Side-chain swaps in a nanobody against the toxin RelE

The surface this nanobody covered on RelE, an addiction module toxin from Enterobacterales, consisted of a beta strand and the loop leading into it, the helices alongside, and parts of the neighbouring strands. All structures and binding outcomes described here came from computation, and none was measured.

Target sequence: MGKSKRARLPFRSDYTKTFVKAWERYNKAGRRDMHETAAIMSMVLSGNPLPAHYNDHALTGNMQGFRELHIGGDYLLVYRLDDEKHLVVFTDLGTHAELFE

Starting nanobody: EVQLVESGGGVVQPGRSLRLSCAASGFSLSFYNMHWVRQAPGKGLEWIGNIFLPGITQYNPSLKSLVTISRDDSTNTLYLQMNSLRAEDTAIYYCARQKFGFYDQSAEDYYFDSWGKGTLVTVSS

Structure prediction before any mutation:
């Protein structure tokens, strides 16, 4: 087995009930490309830099500790990233209005 | 009622490949973080990998080059492809469903709320 011991470990993953409910709603409605959403989640878990147009950034205020990225238009993915635990938790999915208002 | 049924185990020669199946019923496989784990004789559980919404896979680094997890949403079936099998891959293989929702992020535990009975893979000449 010639696997490199220095290879970057994948982030551990989890998600919240809120995220699962949002995913189910969007998947059932058929208005968003859930395959694209999955690909972006995969990029987050890889630890590689995300393409700049996704505008991945940390949130502030009462959302401190969370990050968001723009899948497209007003459609956002919200997650927590804990480098110490090597863990990503997907927490919410939806439009800005659905998530923050 | 939630059920997970593993199949596809058996005796296989070293160097061969094997695909295991996990038929899920009572829930949609595509909405849950699903895991494969194994237990070799006399050893504890070893995490192989997971696949979760929406088909994102992660693997135990020590096994990453040997295994692939996939699923077929139309048949609600989870798969584990194993290649270049060795004697040390002899184990009972389980699929497990992670309970959705946040569980204390300080823990390495994935909280599993459903398990299959397992399928035995024996790698022997």
């Amino acid at each position: 087995m010639g696997k490199s011991k220095r290879a970057r470990l994948p982030f551990r993953s989890d998600y919240t009930k809120t995220f699962v409910k949002a995913w189910e709603r969007y998947n059932k409605a058929g208005r968003r490309d859930m395959h694209e959403t999955a690909a972006i989640m995969s990029m987050v878990l890889s630890g590689n830099p995300l393409p700049a147009h996704y505008n991945d950034h940390a949130l502030t205020g009462n959302m401190q500790g969370f990050r968001e990225l723009h899948i497209g238009g007003d459609y956002l993915l919200v997650y927590r990233l804990d480098d110490e635990k090597h863990l990503v938790v997907f927490t919410d999915l939806g439009t800005h209005a659905e998530l923050f208002e | 009622e939630v059920q997970l049924v593993e199949s596809g185990g058996g005796v296989v020669q070293p160097g061969r490949s094997l695909r295991l199946s996990c038929a899920a019923s009572g829930f949609s496989l595509s909405f849950y973080n699903m895991h494969w784990v194994r237990q070799a004789p006399g050893k504890g559980l070893e995490w192989i990998g997971n696949i979760f919404l929406p088909g994102i896979t992660q693997y135990n680094p020590s096994l990453k080059s040997l295994v692939t997890i996939s699923r077929d949403d139309s048949t609600n079936t989870l798969y584990l492809q194993m290649n270049s099998l060795r004697a040390e891959d002899t184990a009972i293989y389980y699929c497990a469903r992670q309970k959705f929702g946040f569980y204390d992020q300080s823990a390495e535990d994935y909280y599993f709320d459903s398990w299959g009975k397992g399928t035995l893979v024996t790698v022997s000449s």

Residues are numbered sequentially along each chain, without an antibody numbering scheme. Each design was built on the best one so far, called the reference, and compared with it.

The first design made the swap I56D in CDR2, where isoleucine rested against the target's helical residues A38 and M41. This was predicted to diminish binding, and I56 stayed. No reliable pose emerged, possibly because a carboxylate gives up water beside these nonpolar side chains and gets little in return.

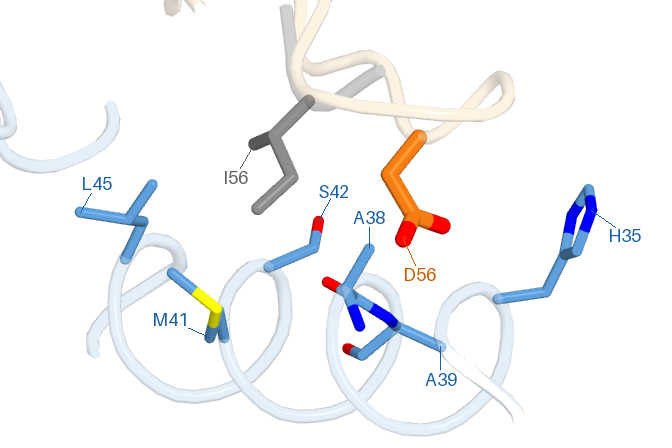
The I56D swap near target A38 and M41, with the old side chain gray, the new one orange and target residues blue. Throughout, dashed lines are the polar contacts of just the one model drawn; a bond that most other predictions lack is treated as absent in the text.

F102G removed a CDR3 ring that only grazed target D14 and V89. The modelled interface improved greatly, and this design became the reference. The backbone of G102 hydrogen-bonded to D14. Elsewhere in the loop, Y103 settled against D14, D109 made a backbone hydrogen bond to target R12, and Y110 packed against R12. Losing the bulk and gaining glycine's flexibility probably let CDR3 lie closer along the strand.

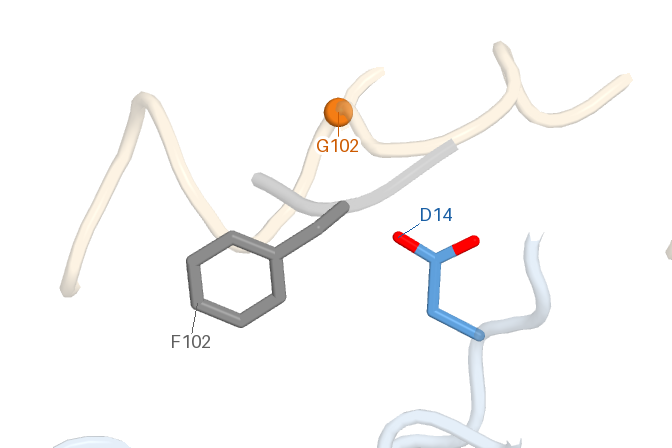
F102G beside target D14, with the old binder laid onto the new pose.

In CDR1, N33T replaced an asparagine that hydrogen-bonded to both the backbone and side chain of target S13 and had a backbone hydrogen bond to Y15. The swap was predicted to be very damaging and was dropped. The binder could not be placed with confidence. Threonine is polar too, but likely lacked the amide's reach and its paired donor and acceptor.

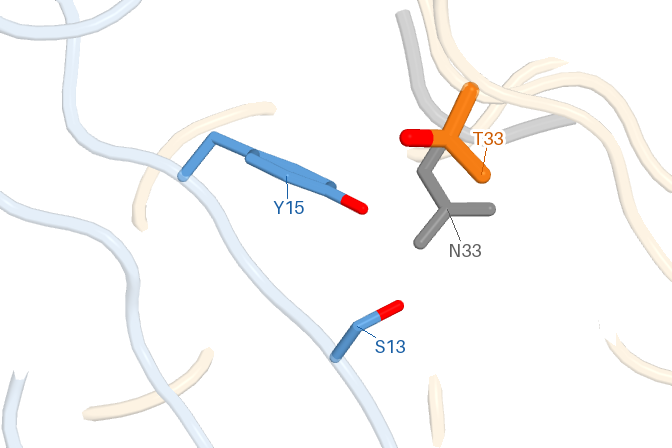
N33T with target S13 and Y15.

L53V and I56V together shortened two CDR2 side chains. L53 sat among target Y15, F19, V20 and W23, while I56 touched A38 and M41. The pair was computed to be strongly unfavorable, and no dependable complex formed. Valine may have been too short for these hydrophobic patches, though the effects of the two swaps could not be separated.

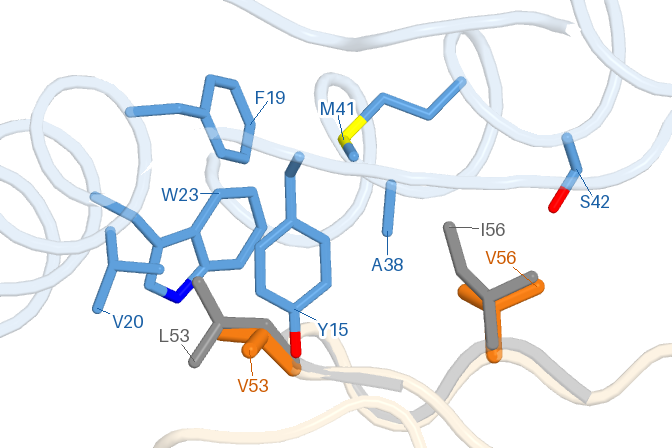
L53V and I56V laid onto the earlier design's pose, near target Y15, W23, A38 and M41.

Another design combined F31N in CDR1 with Q98Y in CDR3. F31 lay against target V20 and E24 and made a backbone hydrogen bond to Y15, and Q98 hydrogen-bonded to the backbone of target S13. The modelled interface deteriorated sharply, leaving the pose uncertain. Lost packing at 31, a bulky ring in place of the amide at 98, or both could have been responsible.

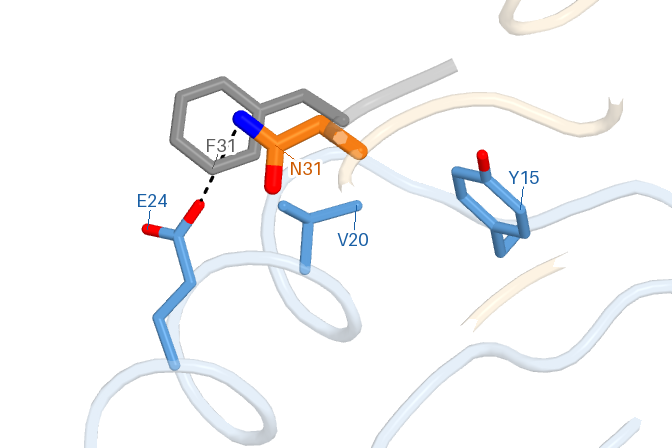
F31N with target Y15, V20 and E24.

L53W enlarged the leucine that contacted target Y15, F19, V20 and W23, and came with F112M at a CDR3 position that had no consistent target contact. Together they were predicted to be very harmful, and gave no trustworthy pose. Tryptophan may have overfilled the patch, although the methionine could also have disturbed the support for CDR3.

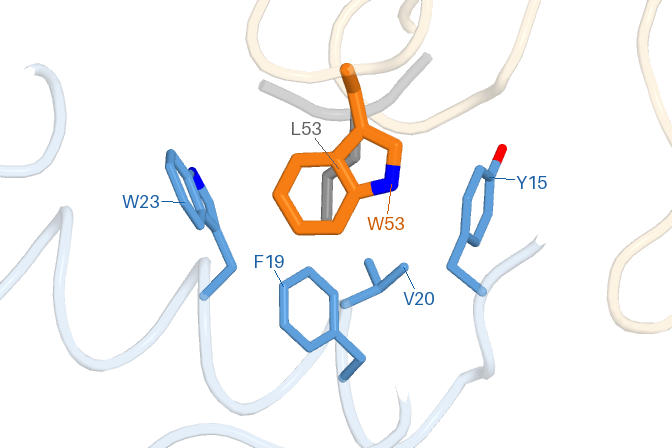
L53W among target Y15, F19, V20 and W23.

L53N, on its own, exchanged the same leucine on that hydrophobic patch for a polar residue of similar size. It was predicted to diminish binding, so leucine stayed. The pose shifted, N53 hydrogen-bonded to target S13, and binder F31, Y32 and N33 lost their backbone hydrogen bonds to target Y15. This suggested that leucine's packing also helped hold CDR1 against the strand.

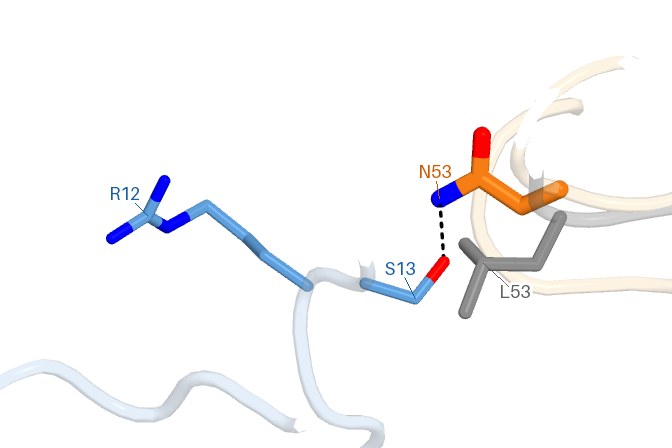
L53N near target R12 and S13, with the old binder laid onto the new pose.

Next door, F52L replaced a CDR2 ring that touched target S13, Y15, L45 and F90. The swap was predicted to boost binding and joined G102 in the reference. Leucine kept only the contacts with S13 and Y15, so contacts alone did not explain the gain. A smaller hydrophobic side chain may simply have fitted more comfortably.

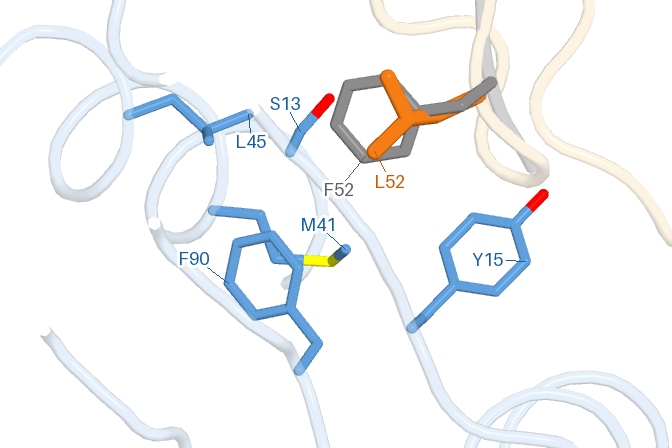
F52L with target S13, Y15, L45 and F90.

L52E was then paired with G101A. L52 rested on target S13 and Y15, and G101 in CDR3 made a backbone hydrogen bond to target D14. The design was computed to be highly unfavorable, with no well-defined binding pose. A partly buried charge at 52 was one plausible cause, and an added methyl group where CDR3 approached the strand was another.

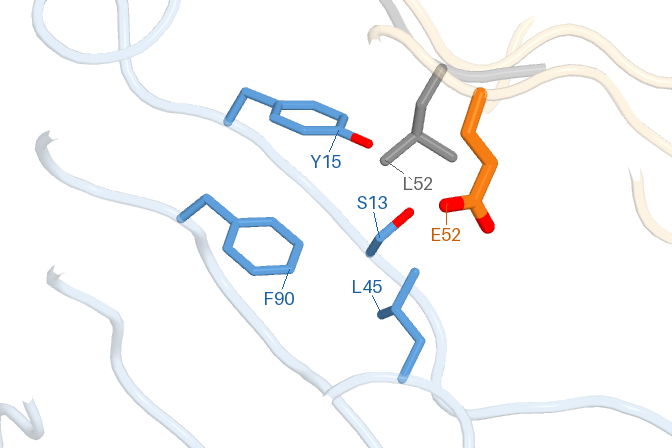
L52E near target S13, Y15, L45 and F90.

K99H and Q105G altered two CDR3 residues that only brushed the target, at D14 and K85 respectively. The modelled interface deteriorated, and neither swap was kept. Both new residues remained just as marginal. Binder Y103 gained packing against K85, but G102 lost its backbone hydrogen bond to D14, so the swaps probably acted indirectly through the shape of the loop.

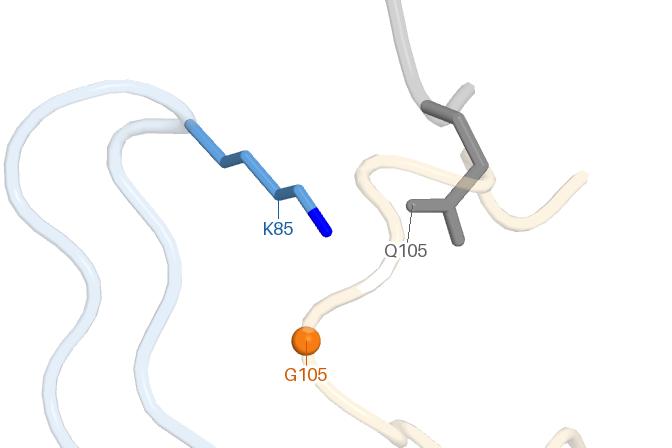
Q105G near target K85, with the old binder laid onto the new pose.

L52D put a short acidic side chain in place of the leucine lying on target S13 and Y15. This was predicted to diminish binding substantially. D52 still touched Y15 and even hydrogen-bonded to it, but binder L53 lost its backbone hydrogen bond to Y15 and its packing against W23, and binder F100 came off Y15. Accommodating the charge seemingly cost the neighbours more than the new bond was worth.

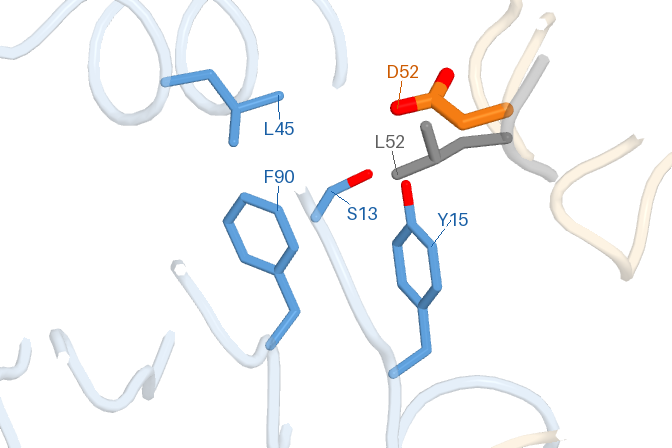
L52D with target S13, Y15, L45 and F90.

N50Q added a methylene to a CDR2 side chain that hydrogen-bonded to target S13. It was predicted to be very damaging. Glutamine made only glancing contact with S13, which suggested that the same amide on a longer arm no longer had the geometry for the bond.

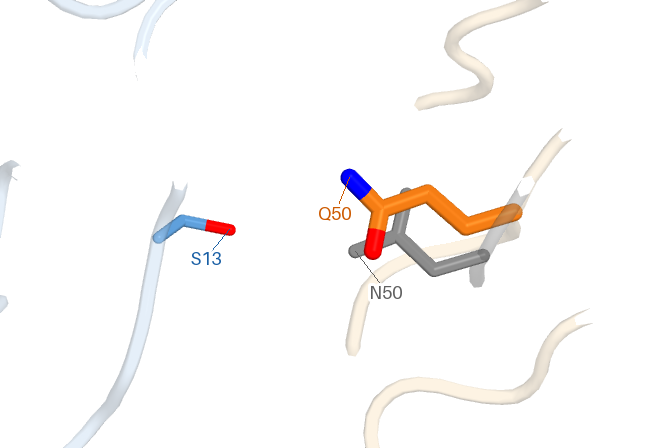
N50Q beside target S13.

N50T changed that same partner of S13, this time with Q58Y. Q58, also in CDR2, touched target P10 and hydrogen-bonded to S13 and the backbone of F11. The modelled interface deteriorated severely. T50 had no stable contact, while Y58 turned to the helix, hydrogen-bonding to target S42 and packing against S42 and L45. Binder Y103 gained a backbone hydrogen bond to target K85, and binder F31 left target V20. The new contacts apparently could not replace those along the strand, though neither swap could be blamed alone.

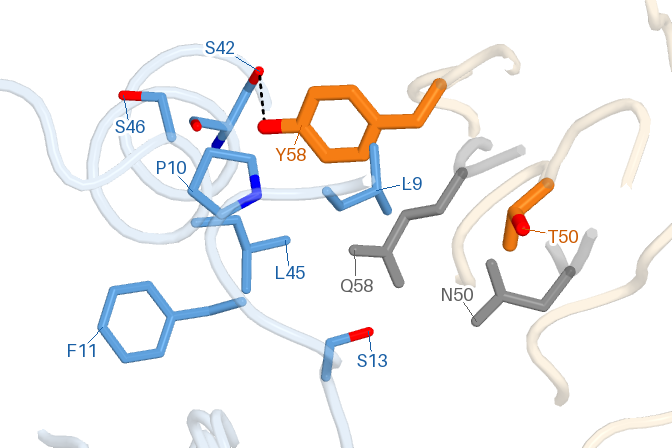
Q58Y and N50T with target P10, F11, S13, S42 and L45.

N33Y introduced an aromatic ring where asparagine hydrogen-bonded to target S13 and, by a backbone bond, to Y15. It was computed to be strongly unfavorable, and the reference stood. No convincing pose was found, most likely because tyrosine could not reproduce the amide's bonds in the space available.

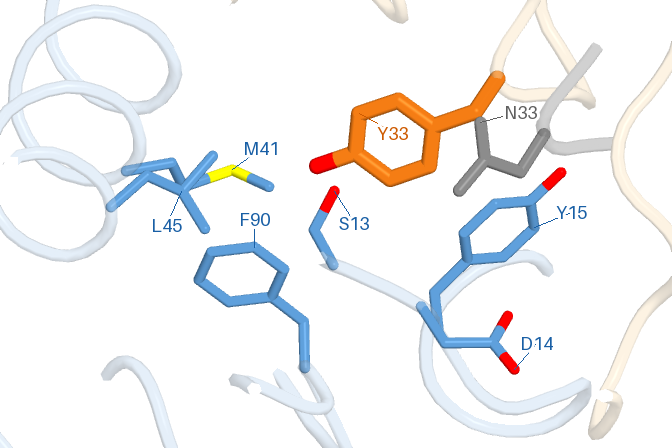
N33Y near target S13, D14 and Y15.

F31S and F100L replaced two phenylalanines. F31 in CDR1 lay against target V20 and E24, and F100 in CDR3 covered Y15, T16, K17 and V20. The pair was predicted to be advantageous and was carried into the reference. S31 hydrogen-bonded to E24, while L100 retained Y15, K17 and V20. A hydroxyl plausibly suited the glutamate better than a ring did, and leucine preserved most of the packing, but each swap's share was unknown.

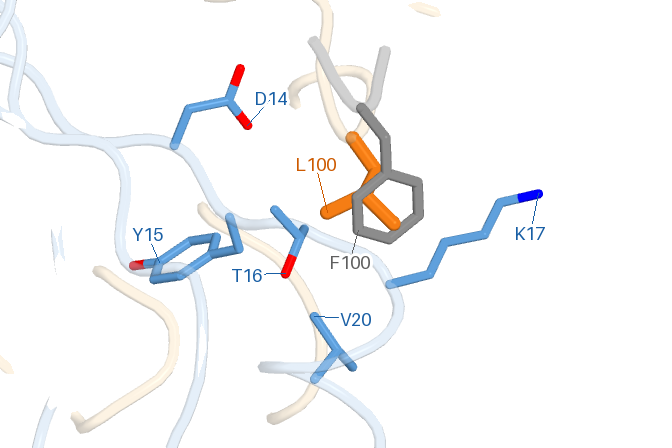
F100L with target Y15, T16, K17 and V20.

N33V was made on this reference, in which the asparagine hydrogen-bonded to target S13 and Y15 and also leaned on Y15. The swap was predicted to be very harmful. Valine kept only the packing against Y15. Binder W47, I56 and P61 picked up contacts with target P10, A38 and A7, respectively, while binder D104 lost a backbone hydrogen bond to target K85. As with threonine and tyrosine, the missing amide was the likely problem.

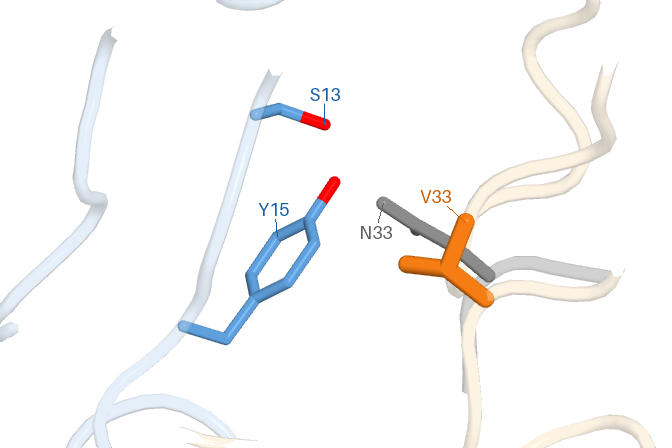
N33V beside target S13 and Y15.

D104F replaced a CDR3 aspartate that formed a salt bridge with target R80, touched V89 and made backbone hydrogen bonds to D14 and K85. It was predicted to be tolerated, with essentially no change, and the reference kept D104. F104 had no persistent target contact, but binder W47 gained packing against target P10 and binder D109 a backbone hydrogen bond to R12. Those gains may have compensated, or the aspartate's contacts may have been worth less than they appeared.

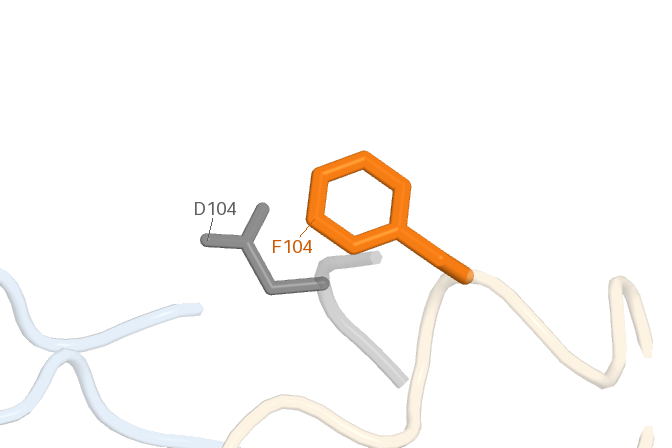
D104F with the old binder laid onto the new pose and no target residue close enough to draw.

L53H put an imidazole where leucine contacted target Y15, V20 and W23 and had a backbone hydrogen bond to Y15. It was predicted to diminish binding greatly. Histidine still touched Y15 and W23 but lost V20 and the hydrogen bond. Binder W47 and I56 gained contacts with target P10 and A38, while binder D104 lost its backbone bond to target K85. A flat, polar ring probably matched this patch less well than leucine's branched hydrocarbon.

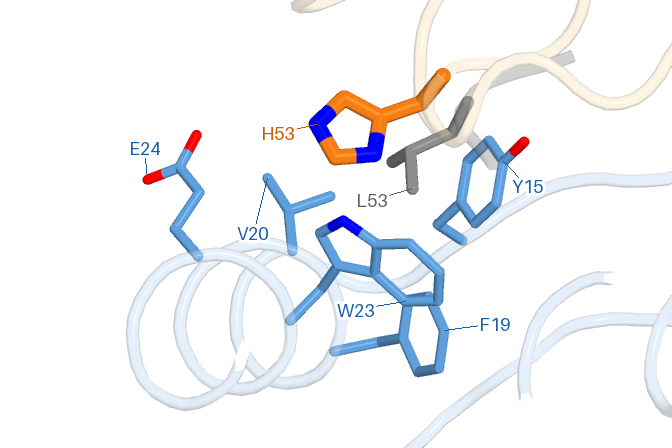
L53H among target Y15, F19, V20 and W23.

The best design overall carried F31S, F52L, F100L and F102G. It was computed to be far more favorable than the start, and its interface was predicted with confidence.

Final nanobody: EVQLVESGGGVVQPGRSLRLSCAASGFSLSSYNMHWVRQAPGKGLEWIGNILLPGITQYNPSLKSLVTISRDDSTNTLYLQMNSLRAEDTAIYYCARQKLGGYDQSAEDYYFDSWGKGTLVTVSS

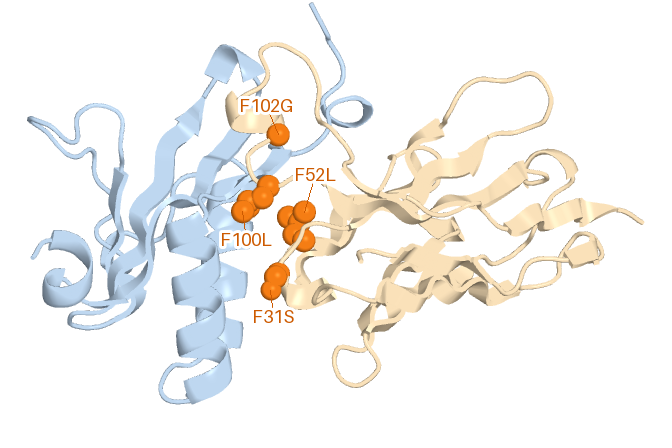
The whole final complex, with the target pale blue, the binder pale orange and side chains that differ from the start as orange spheres.

Overall, the predictions favored a binder that followed the target strand from R12 to Y15 with closely fitted hydrogen bonds. That meant asparagine at binder position 33, and also at 50, although N50 was not among the final model's steady contacts. Q58 and Q98 bonded to the target backbone, but were changed only alongside other residues. In CDR3, glycine at 102 gave the one large predicted gain, and it joined G101 and Y103 in backbone bonds to target D14. The salt bridge from binder D104 appeared dispensable.

Around target Y15 and the helices, the predictions favored medium-sized hydrophobic side chains: leucine at binder positions 52 and 53, and isoleucine at 56 against target M41. Leucine at 100 was favored as a pair with serine at 31, which faced target E24. The things to avoid were acidic residues at 52 or 56, polar residues at 53 and probably smaller or larger ones too, and any swap that traded hydrogen bonds along the strand for extra packing elsewhere.